# A minibinder against Coemansia UBC12

The target is the NEDD8-conjugating enzyme UBC12 from Coemansia, and the sequence used may cover only one domain. Its binding site centers on a helical stretch that presents Gln118, Ala119, Phe122, Gly123, Gln125, Ser126 and Gln129. Loops with both hydrophobic and acidic side chains lie around it.

Target sequence: MHKIWKQKKTEAELQKTPRESPARLRLQKELGELVLTPDTEVTPSADNIMEFVMTYRPTEGYYKDGEFKFQFEIDKEYPHEVPKVRCMQTIFHPNIDTDGKICLNILREDWRPVLNIQAVIFGLQSLFQIPNADDPLNKDAARLMNNDPAEFARTVRLLMRGRTVGSIRYDDVLVKKV

Starting binder, 66 residues: RISFFFIFLFASVYEYLSPSLQRNLDLLLFFFYASGGNERAERLFKRYFDAIIKKSEEEEEERRRR

Predicted starting complex, target first:
Amino acid sequence: MHKIWKQKKTEAELQKTPRESPARLRLQKELGELVLTPDTEVTPSADNIMEFVMTYRPTEGYYKDGEFKFQFEIDKEYPHEVPKVRCMQTIFHPNIDTDGKICLNILREDWRPVLNIQAVIFGLQSLFQIPNADDPLNKDAARLMNNDPAEFARTVRLLMRGRTVGSIRYDDVLVKKV
Amino acid sequence: RISFFFIFLFASVYEYLSPSLQRNLDLLLFFFYASGGNERAERLFKRYFDAIIKKSEEEEEERRRR
């Protein structure tokens, strides 16, 4: 009698589906708690919350007026496994290679489970505001930035319009006029 | 360089933030100290701080409407 009602109450608590992994539940919570600046959006995949796209539109710096997209793939062992992140466009950046690989310490050797998706988003934004020439993935970009910042700025602007240079096809990443 | 403006701003509002917003601010401040903080980093932090405050105000308003 009383146990039956207690079991019904427990049944409501058990309506969490057994298919939701701890990583998925944590990710759902983190995505709902994100604080995003107006220049940043996060768009989950309709079919899989463990995959989502961050869109960043810097309003200042070398990459001003660009629109940059990053594919996130979250492992089932998250947060004990680092988020996999790649740039979805081919761009000219000291810390992002032409295949979209990203050199950011917290995505690699400095990842710690206390970090979260919010921290990664902020790290990516920082990479565009403060490109790091001291640990480059694209050494030509880093060298140009160190040696001739004005020419680096002009080269970034040119390639953001979409151009092929040698065998590399840079994407047009300029934000379209409204 | 040490920015006392950021320290003052942090201290003045930290205790009023929800636990979720406090955690996010803690991590971002730690990240900024690790990045060495330059002028663009400070502007990025200020934009994010404004977003945190706006989110906090929205959460407070939602609680009052309930």

All structures and binding outcomes here come from computation, not measurement.

The starting binder meets the target with its second and third helices. On helix 2, Leu28 and Phe31 lie against the target's Phe122, as do Leu44 and Tyr48 on helix 3. Binder Arg23 pairs with target Glu33, and binder Arg43 and Arg47 pair with target Glu60. Each variant adds one or more swaps to the running best, initially this design, and is compared with it.

## The rim and helix 2

Arg23Gln + Arg40Lys is predicted to fall below the running best. Binder Arg23 forms a salt bridge with target Glu33, though close to the like-charged Lys29, and binder Arg40 hydrogen-bonds to the backbone of target Gln129. The variant has no reliable pose, so neither its new contacts nor the responsible swap can be identified.

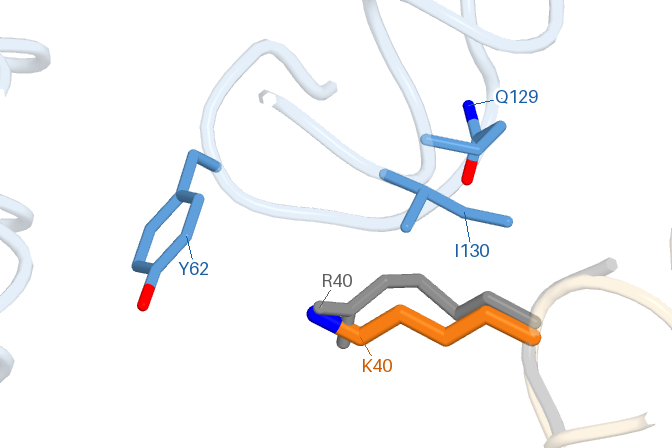
Arg40Lys near target Tyr62, Gln129 and Ile130, with the old side chain gray, the new one orange and target residues blue. Here and below, any dashes link polar atoms that lie close in one sampled model; the discussion ignores those that don't recur across predictions.

The Ser20Arg swap seems to hurt predicted binding. Ser20, on helix 2, only grazes target Glu33. Arginine could in principle pair with that acid, but the modelled complex is too uncertain to show it. One possibility is that a new positive charge a turn away from binder Arg23 is unfavorable.

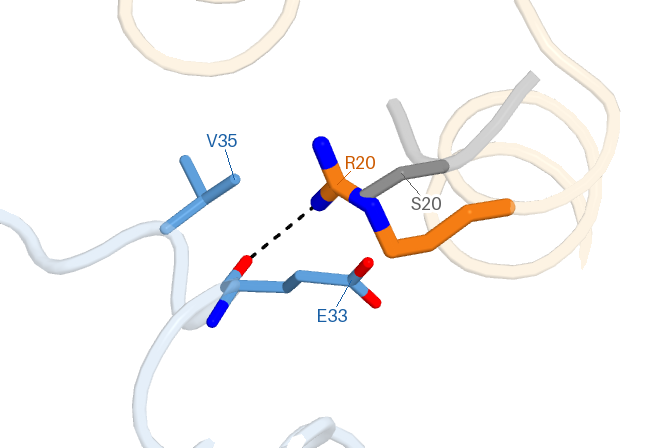
Ser20Arg near target Glu33 and Val35.

Bearing Asn24Tyr + Phe31Met + Phe32Ile + Ala41Leu, the binder is expected to bind less strongly. Originally, Asn24 rests on target Gln118 and Phe31 covers target Ile106, Phe122 and Gly123, while Phe32 and Ala41 make little or no contact. No dependable pose emerges. Crowding by tyrosine and loss of the Phe31 ring are both plausible causes, but neither is isolated.

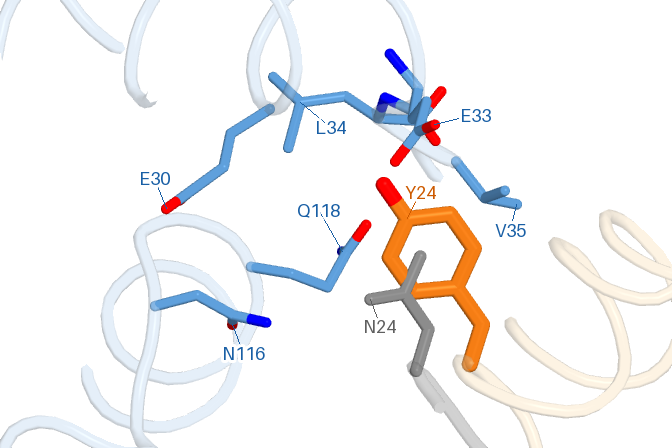
Asn24Tyr among target Glu30, Glu33, Leu34, Val35, Asn116 and Gln118.

## Around target Phe122 and Val35

For Arg47Lys + Tyr48Asn, the prediction is a large improvement over the running best. On helix 3, Lys47 trades the arginine's salt bridge with target Glu60 for one with Asp39, hydrogen-bonds to Thr59 and touches Thr37. Tyr48 spans target Val35, Thr37, Gln118 and Phe122, with a hydrogen bond to Gln118. The smaller Asn48 keeps Thr37 and Phe122 and bonds to Gln125 instead.

Elsewhere, binder Leu27 gains contact with target Phe122 and binder Phe31 with target Ala119, while binder Leu44 leaves Phe122. Removing the bulky ring may let the helices settle more closely, although the effects of the two swaps cannot be separated. Both are carried forward.

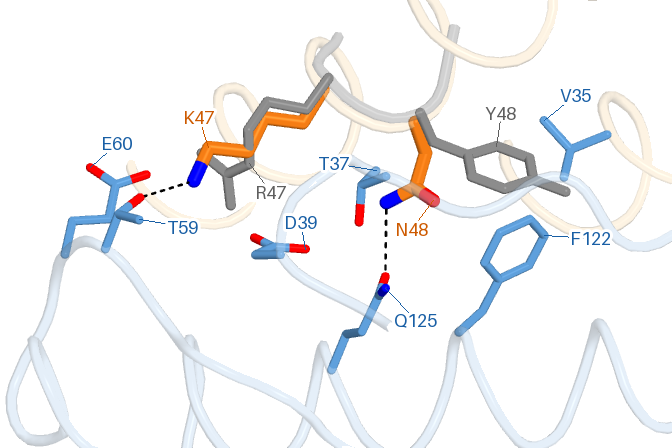
Tyr48Asn and Arg47Lys with target Val35, Thr37, Asp39, Thr59, Glu60, Phe122 and Gln125.

The Asn24Thr swap appears to help in the model. Asn24 lies against target Gln118 alone, whereas Thr24 also reaches Val35 and Phe122, probably because its methyl group suits these nonpolar neighbors. On helix 3, Ile52 now meets target Val35, and Lys55 hydrogen-bonds to the backbone of target Gly32 and Leu34. Thr24 joins the running best.

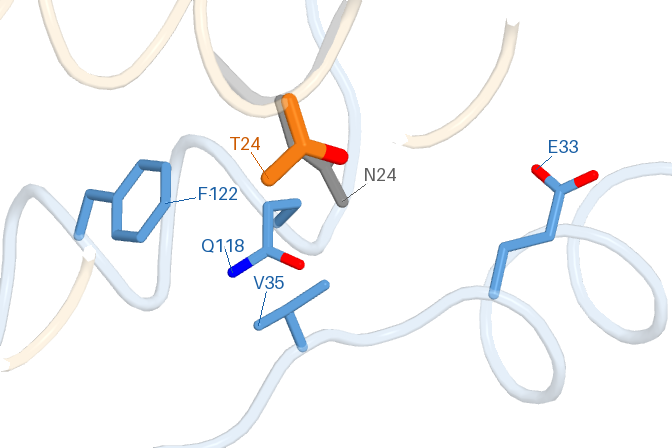
Asn24Thr with target Glu33, Val35, Gln118 and Phe122.

With Ala51Val, the binder is predicted to hold the target less strongly. Ala51 sits against target Thr37, and valine adds contact with Val35, but binder Lys55 loses its hydrogen bond to target Gly32. The branched side chain may prop helix 3 away from the loop, and it is also less suited to a helix than alanine.

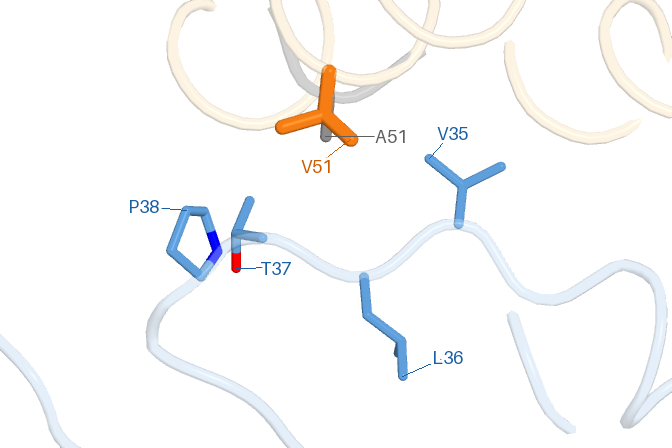
Ala51Val beside target Val35, Leu36, Thr37 and Pro38.

Lys55Leu gives a predicted decline from the running best. Leucine cannot donate the lysine's hydrogen bonds to the backbone of target Gly32 and Leu34, and it only brushes Leu34 and Val35. A new salt bridge between binder Arg40 and target Glu60 does not compensate. This edge of the site appears to prefer a long side chain with a polar tip.

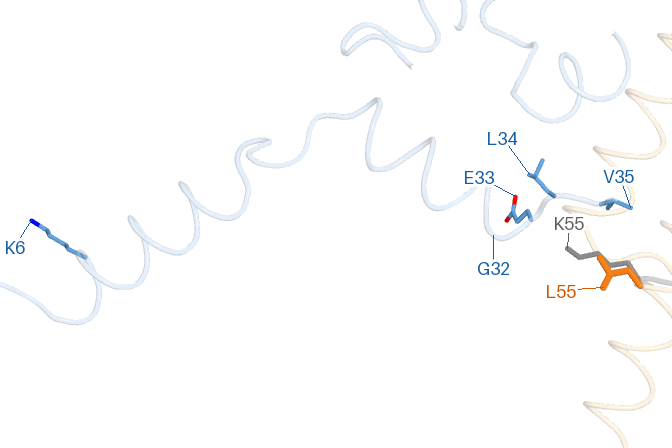
Lys55Leu with target Lys6, Gly32, Glu33, Leu34 and Val35.

## Along the target's central helix

The Leu21His + Leu27Phe + Lys47His + Glu58Asp combination seems to hurt predicted binding greatly. Binder positions 21 and 58 have little or no target contact before or after. Phe27 keeps the leucine's contacts with target Ala119 and Phe122 and extends to Leu115 and Asn116.

His47 touches target Thr37 and hydrogen-bonds to Asp39, but lacks the lysine's salt bridge and its bond to Thr59. Binder Lys55 also releases target Gly32. Losing the charge at 47 is a reasonable suspect, though the larger ring at 27 could contribute too.

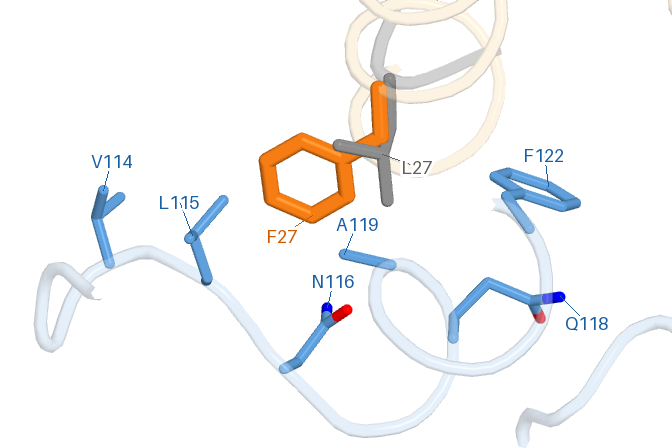
Leu27Phe with target Val114, Leu115, Asn116, Gln118, Ala119 and Phe122.

Carrying Leu27Ile + Leu44Trp, the binder has about the same predicted strength. Ile27 preserves the contacts with target Ala119 and Phe122. Leu44 lies on target Gln125, Ser126 and Gln129, and tryptophan exchanges Ser126 for Phe122 while adding a hydrogen bond to Gln125.

Binder Ser35 gains target Ile130, and binder Arg40 gains target Glu60 and Gly61. However, binder Arg23 moves away from target Lys29 and Glu33, and binder Ala51 leaves target Thr37. Gains and losses may cancel, and the running best is unchanged.

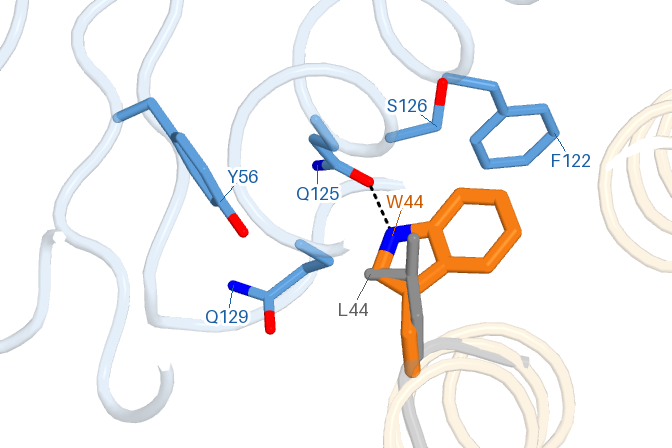
Leu44Trp with target Tyr56, Phe122, Gln125, Ser126 and Gln129.

For Leu44Val, the computed result is a steep decline from the running best. The shorter side chain retains target Gln129 but no longer reaches Gln125 or Ser126. Binder Arg23 moves clear of target Lys29, with no evident benefit. Taken with the tryptophan variant, this suggests that position 44 needs enough length to lie across the target helix.

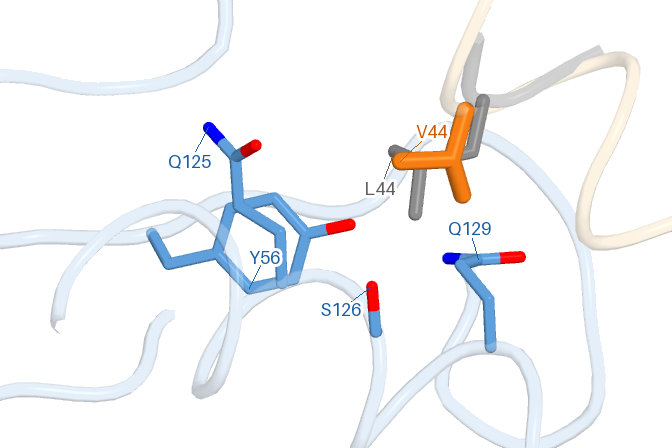
Leu44Val with target Tyr56, Gln125, Ser126 and Gln129.

## The Glu33 flank and the binder's first helix

The Ser20Arg + Arg23Phe + Leu28Ala + Tyr33Glu set seems to help predicted binding. Where Ser20 simply rests on target Glu33, Arg20 adds a salt bridge and a backbone hydrogen bond. Phe23 gives up the former arginine's bridge to Glu33, removes a like charge near target Lys29 and settles on Val114. Ala28 still touches target Phe122, and binder position 33 remains without steady contact.

Binder Ser35 and Ala41 now meet target Ile130, and Lys47 adds a salt bridge to target Glu60. Binder Asn48 loses target Thr37, and Lys55 loses its bond to target Leu34. Since Ser20Arg alone is unfavorable in the starting design, its value probably depends on context, perhaps on removing Arg23. No single swap can be credited, and all four are carried forward.

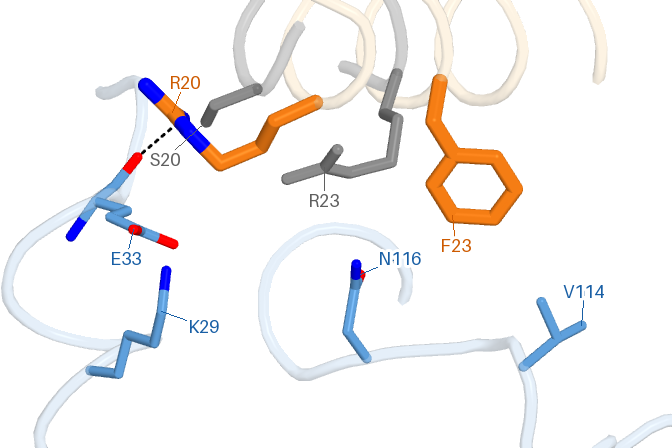
Arg23Phe and Ser20Arg with target Lys29, Glu33, Val114 and Asn116.

With Phe5Ser, the binder's expected strength is essentially unchanged. This position lies on helix 1, and neither side chain makes steady contact with the target, which likely explains the indifference. The swap is not kept.

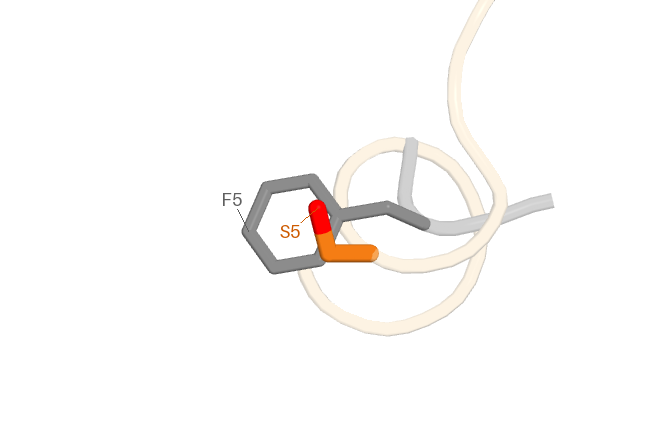
Phe5Ser, with no target residue close enough to be drawn.

## Across both contacting helices

Arg20Val + Phe31Pro + Ala51Val + Lys55Arg yields a large predicted decline from the running best. The swaps remove the Arg20 salt bridge to target Glu33 and the Phe31 ring that covers target Ile106, Ala119, Phe122, Gly123 and Ser126. They also alter the helix 3 residues facing target Glu33, Val35 and Thr37. The complex cannot be placed reliably. Proline probably disrupts helix 2, but valine at 51 is already unfavorable alone, so the cause may be shared.

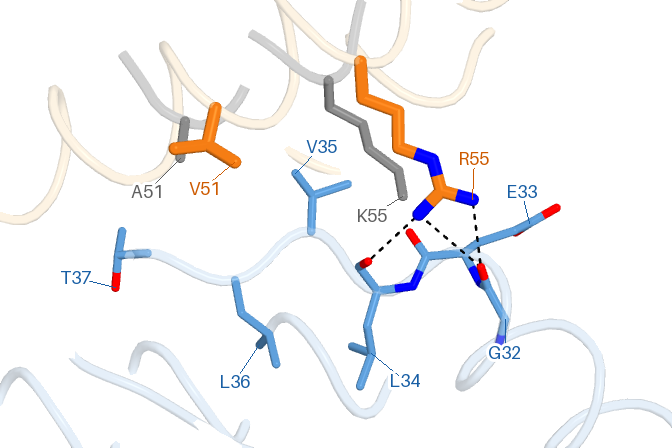
Lys55Arg and Ala51Val with target Gly32, Glu33, Leu34, Val35, Leu36 and Thr37.

The Ala28Ser + Ala41Phe + Ile52Val + Lys55Leu combination appears to hurt badly in the prediction. In the running best, Ala28 touches target Phe122, Ala41 touches Ile130, Ile52 touches Val35, and Lys55 lies along Glu33 and Val35. The variant gives no trustworthy pose. Phenylalanine may be too bulky at 41, and Lys55Leu is unfavorable alone in an earlier design, but individual contributions are unresolved.

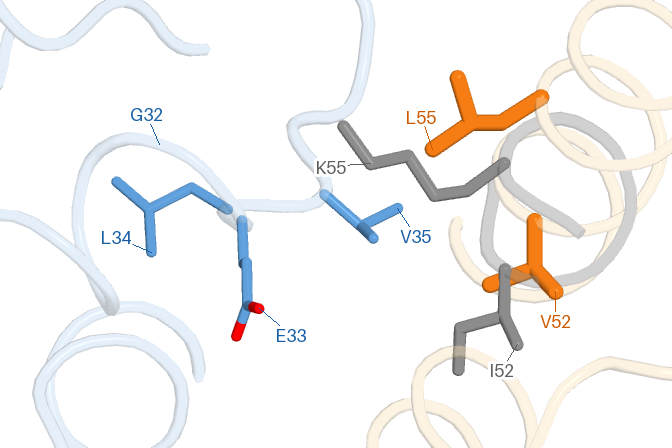
Lys55Leu and Ile52Val with target Gly32, Glu33, Leu34 and Val35.

Bearing Ala28Asn, the binder is modelled to bind about as strongly as before. Asparagine keeps the contact with target Phe122. Binder Lys47 gains target Thr37 and loses its bridge to Glu60, while binder Ala51 leaves Thr37. Position 28 seems to tolerate some variation in size and polarity, and alanine stays.

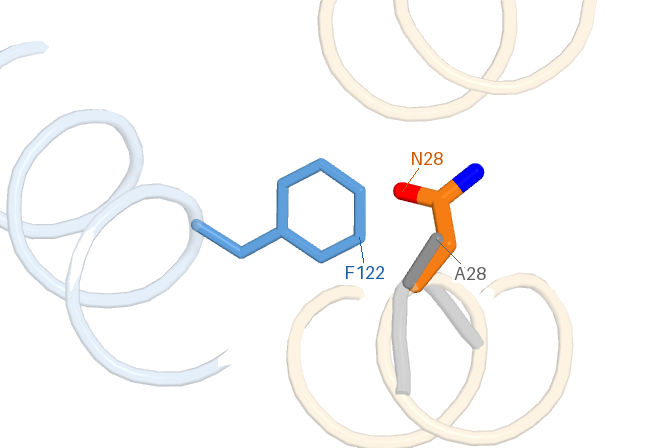
Ala28Asn beside target Phe122.

## Helix 3 and the acidic loops

For Arg43Asn + Asn48Asp, predicted affinity falls far below the running best. Binder Arg43 forms a salt bridge with target Glu60, while binder Asn48 lies on target Phe122 and hydrogen-bonds to Gln125. No credible pose remains. Together the swaps make helix 3 more negative opposite acidic loops, and aspartate may be costly to bury beside Phe122.

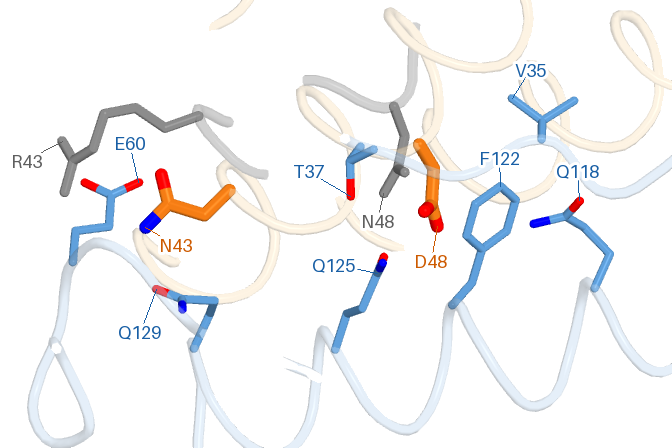
Asn48Asp and Arg43Asn, laid onto the earlier design's pose, with target Val35, Thr37, Glu60, Gln118, Phe122, Gln125 and Gln129.

The Arg43Lys swap seems to make little difference to predicted binding. Lysine still rests against target Glu60 but no longer forms the salt bridge. That pairing therefore appears dispensable, at least while the position remains positively charged. Arginine is retained.

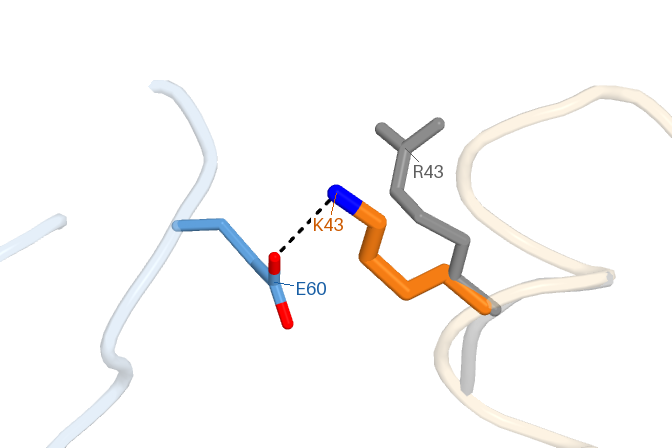
Arg43Lys beside target Glu60.

With Arg40Ala + Ala51Val, the binder is expected to bind more weakly. Ala40 loses the hydrogen bond to the backbone of target Gln129 and only skims that residue and Ile130. Val51 again reaches target Val35 as well as Thr37, but binder Ile52 loses Val35 and binder Arg20 loses its salt bridge to target Glu33. Because Ala51Val is unfavorable alone in an earlier design, the cost of Arg40Ala remains uncertain.

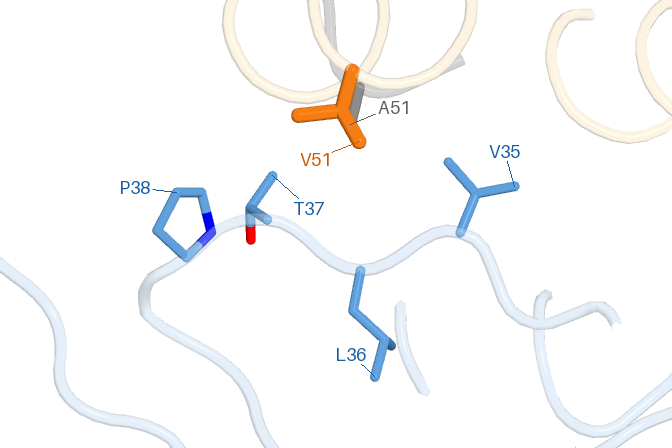
Ala51Val with target Val35, Leu36, Thr37 and Pro38.

## The complete interface

The best design overall carries Ser20Arg + Arg23Phe + Asn24Thr + Leu28Ala + Tyr33Glu + Arg47Lys + Tyr48Asn. It is predicted to bind far better than the starting design, with a confidently modelled interface.

Final sequence: RISFFFIFLFASVYEYLSPRLQFTLDLALFFFEASGGNERAERLFKKNFDAIIKKSEEEEEERRRR

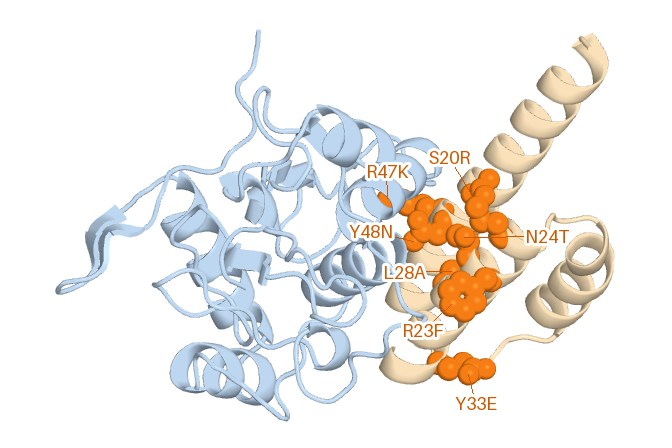
The final complex, with the target pale blue, the binder pale orange and side chains that differ from the start as orange spheres.

The predictions favor a close-fitting cover around target Phe122. On the binder, this means an aromatic Phe31, an aliphatic residue at 27, threonine at 24 and the compact, neutral Asn48 bonding to target Gln125. Position 44 needs leucine's reach or more along target Gln125 to Gln129, and position 51 does best as alanine against target Thr37. Positions 5 and 28 are more permissive.

At the rim, the predictions favor long, positive binder side chains: Lys47 toward target Asp39 and Glu60, arginine or lysine at 43 toward Glu60, and Lys55 along Glu33 and Val35. Binder Arg20 suits target Glu33 in the design that also places Phe23 on target Val114. The support for positions 20, 23, 27, 31, 47 and 48 comes mainly from combined swaps.

The clearest choices to avoid are valine at binder positions 44 and 51 and leucine at 55, each unfavorable on its own in the predictions. Proline within helix 2 and a more negative helix 3 face are also suspect. Added contact does not by itself improve predicted binding to this target.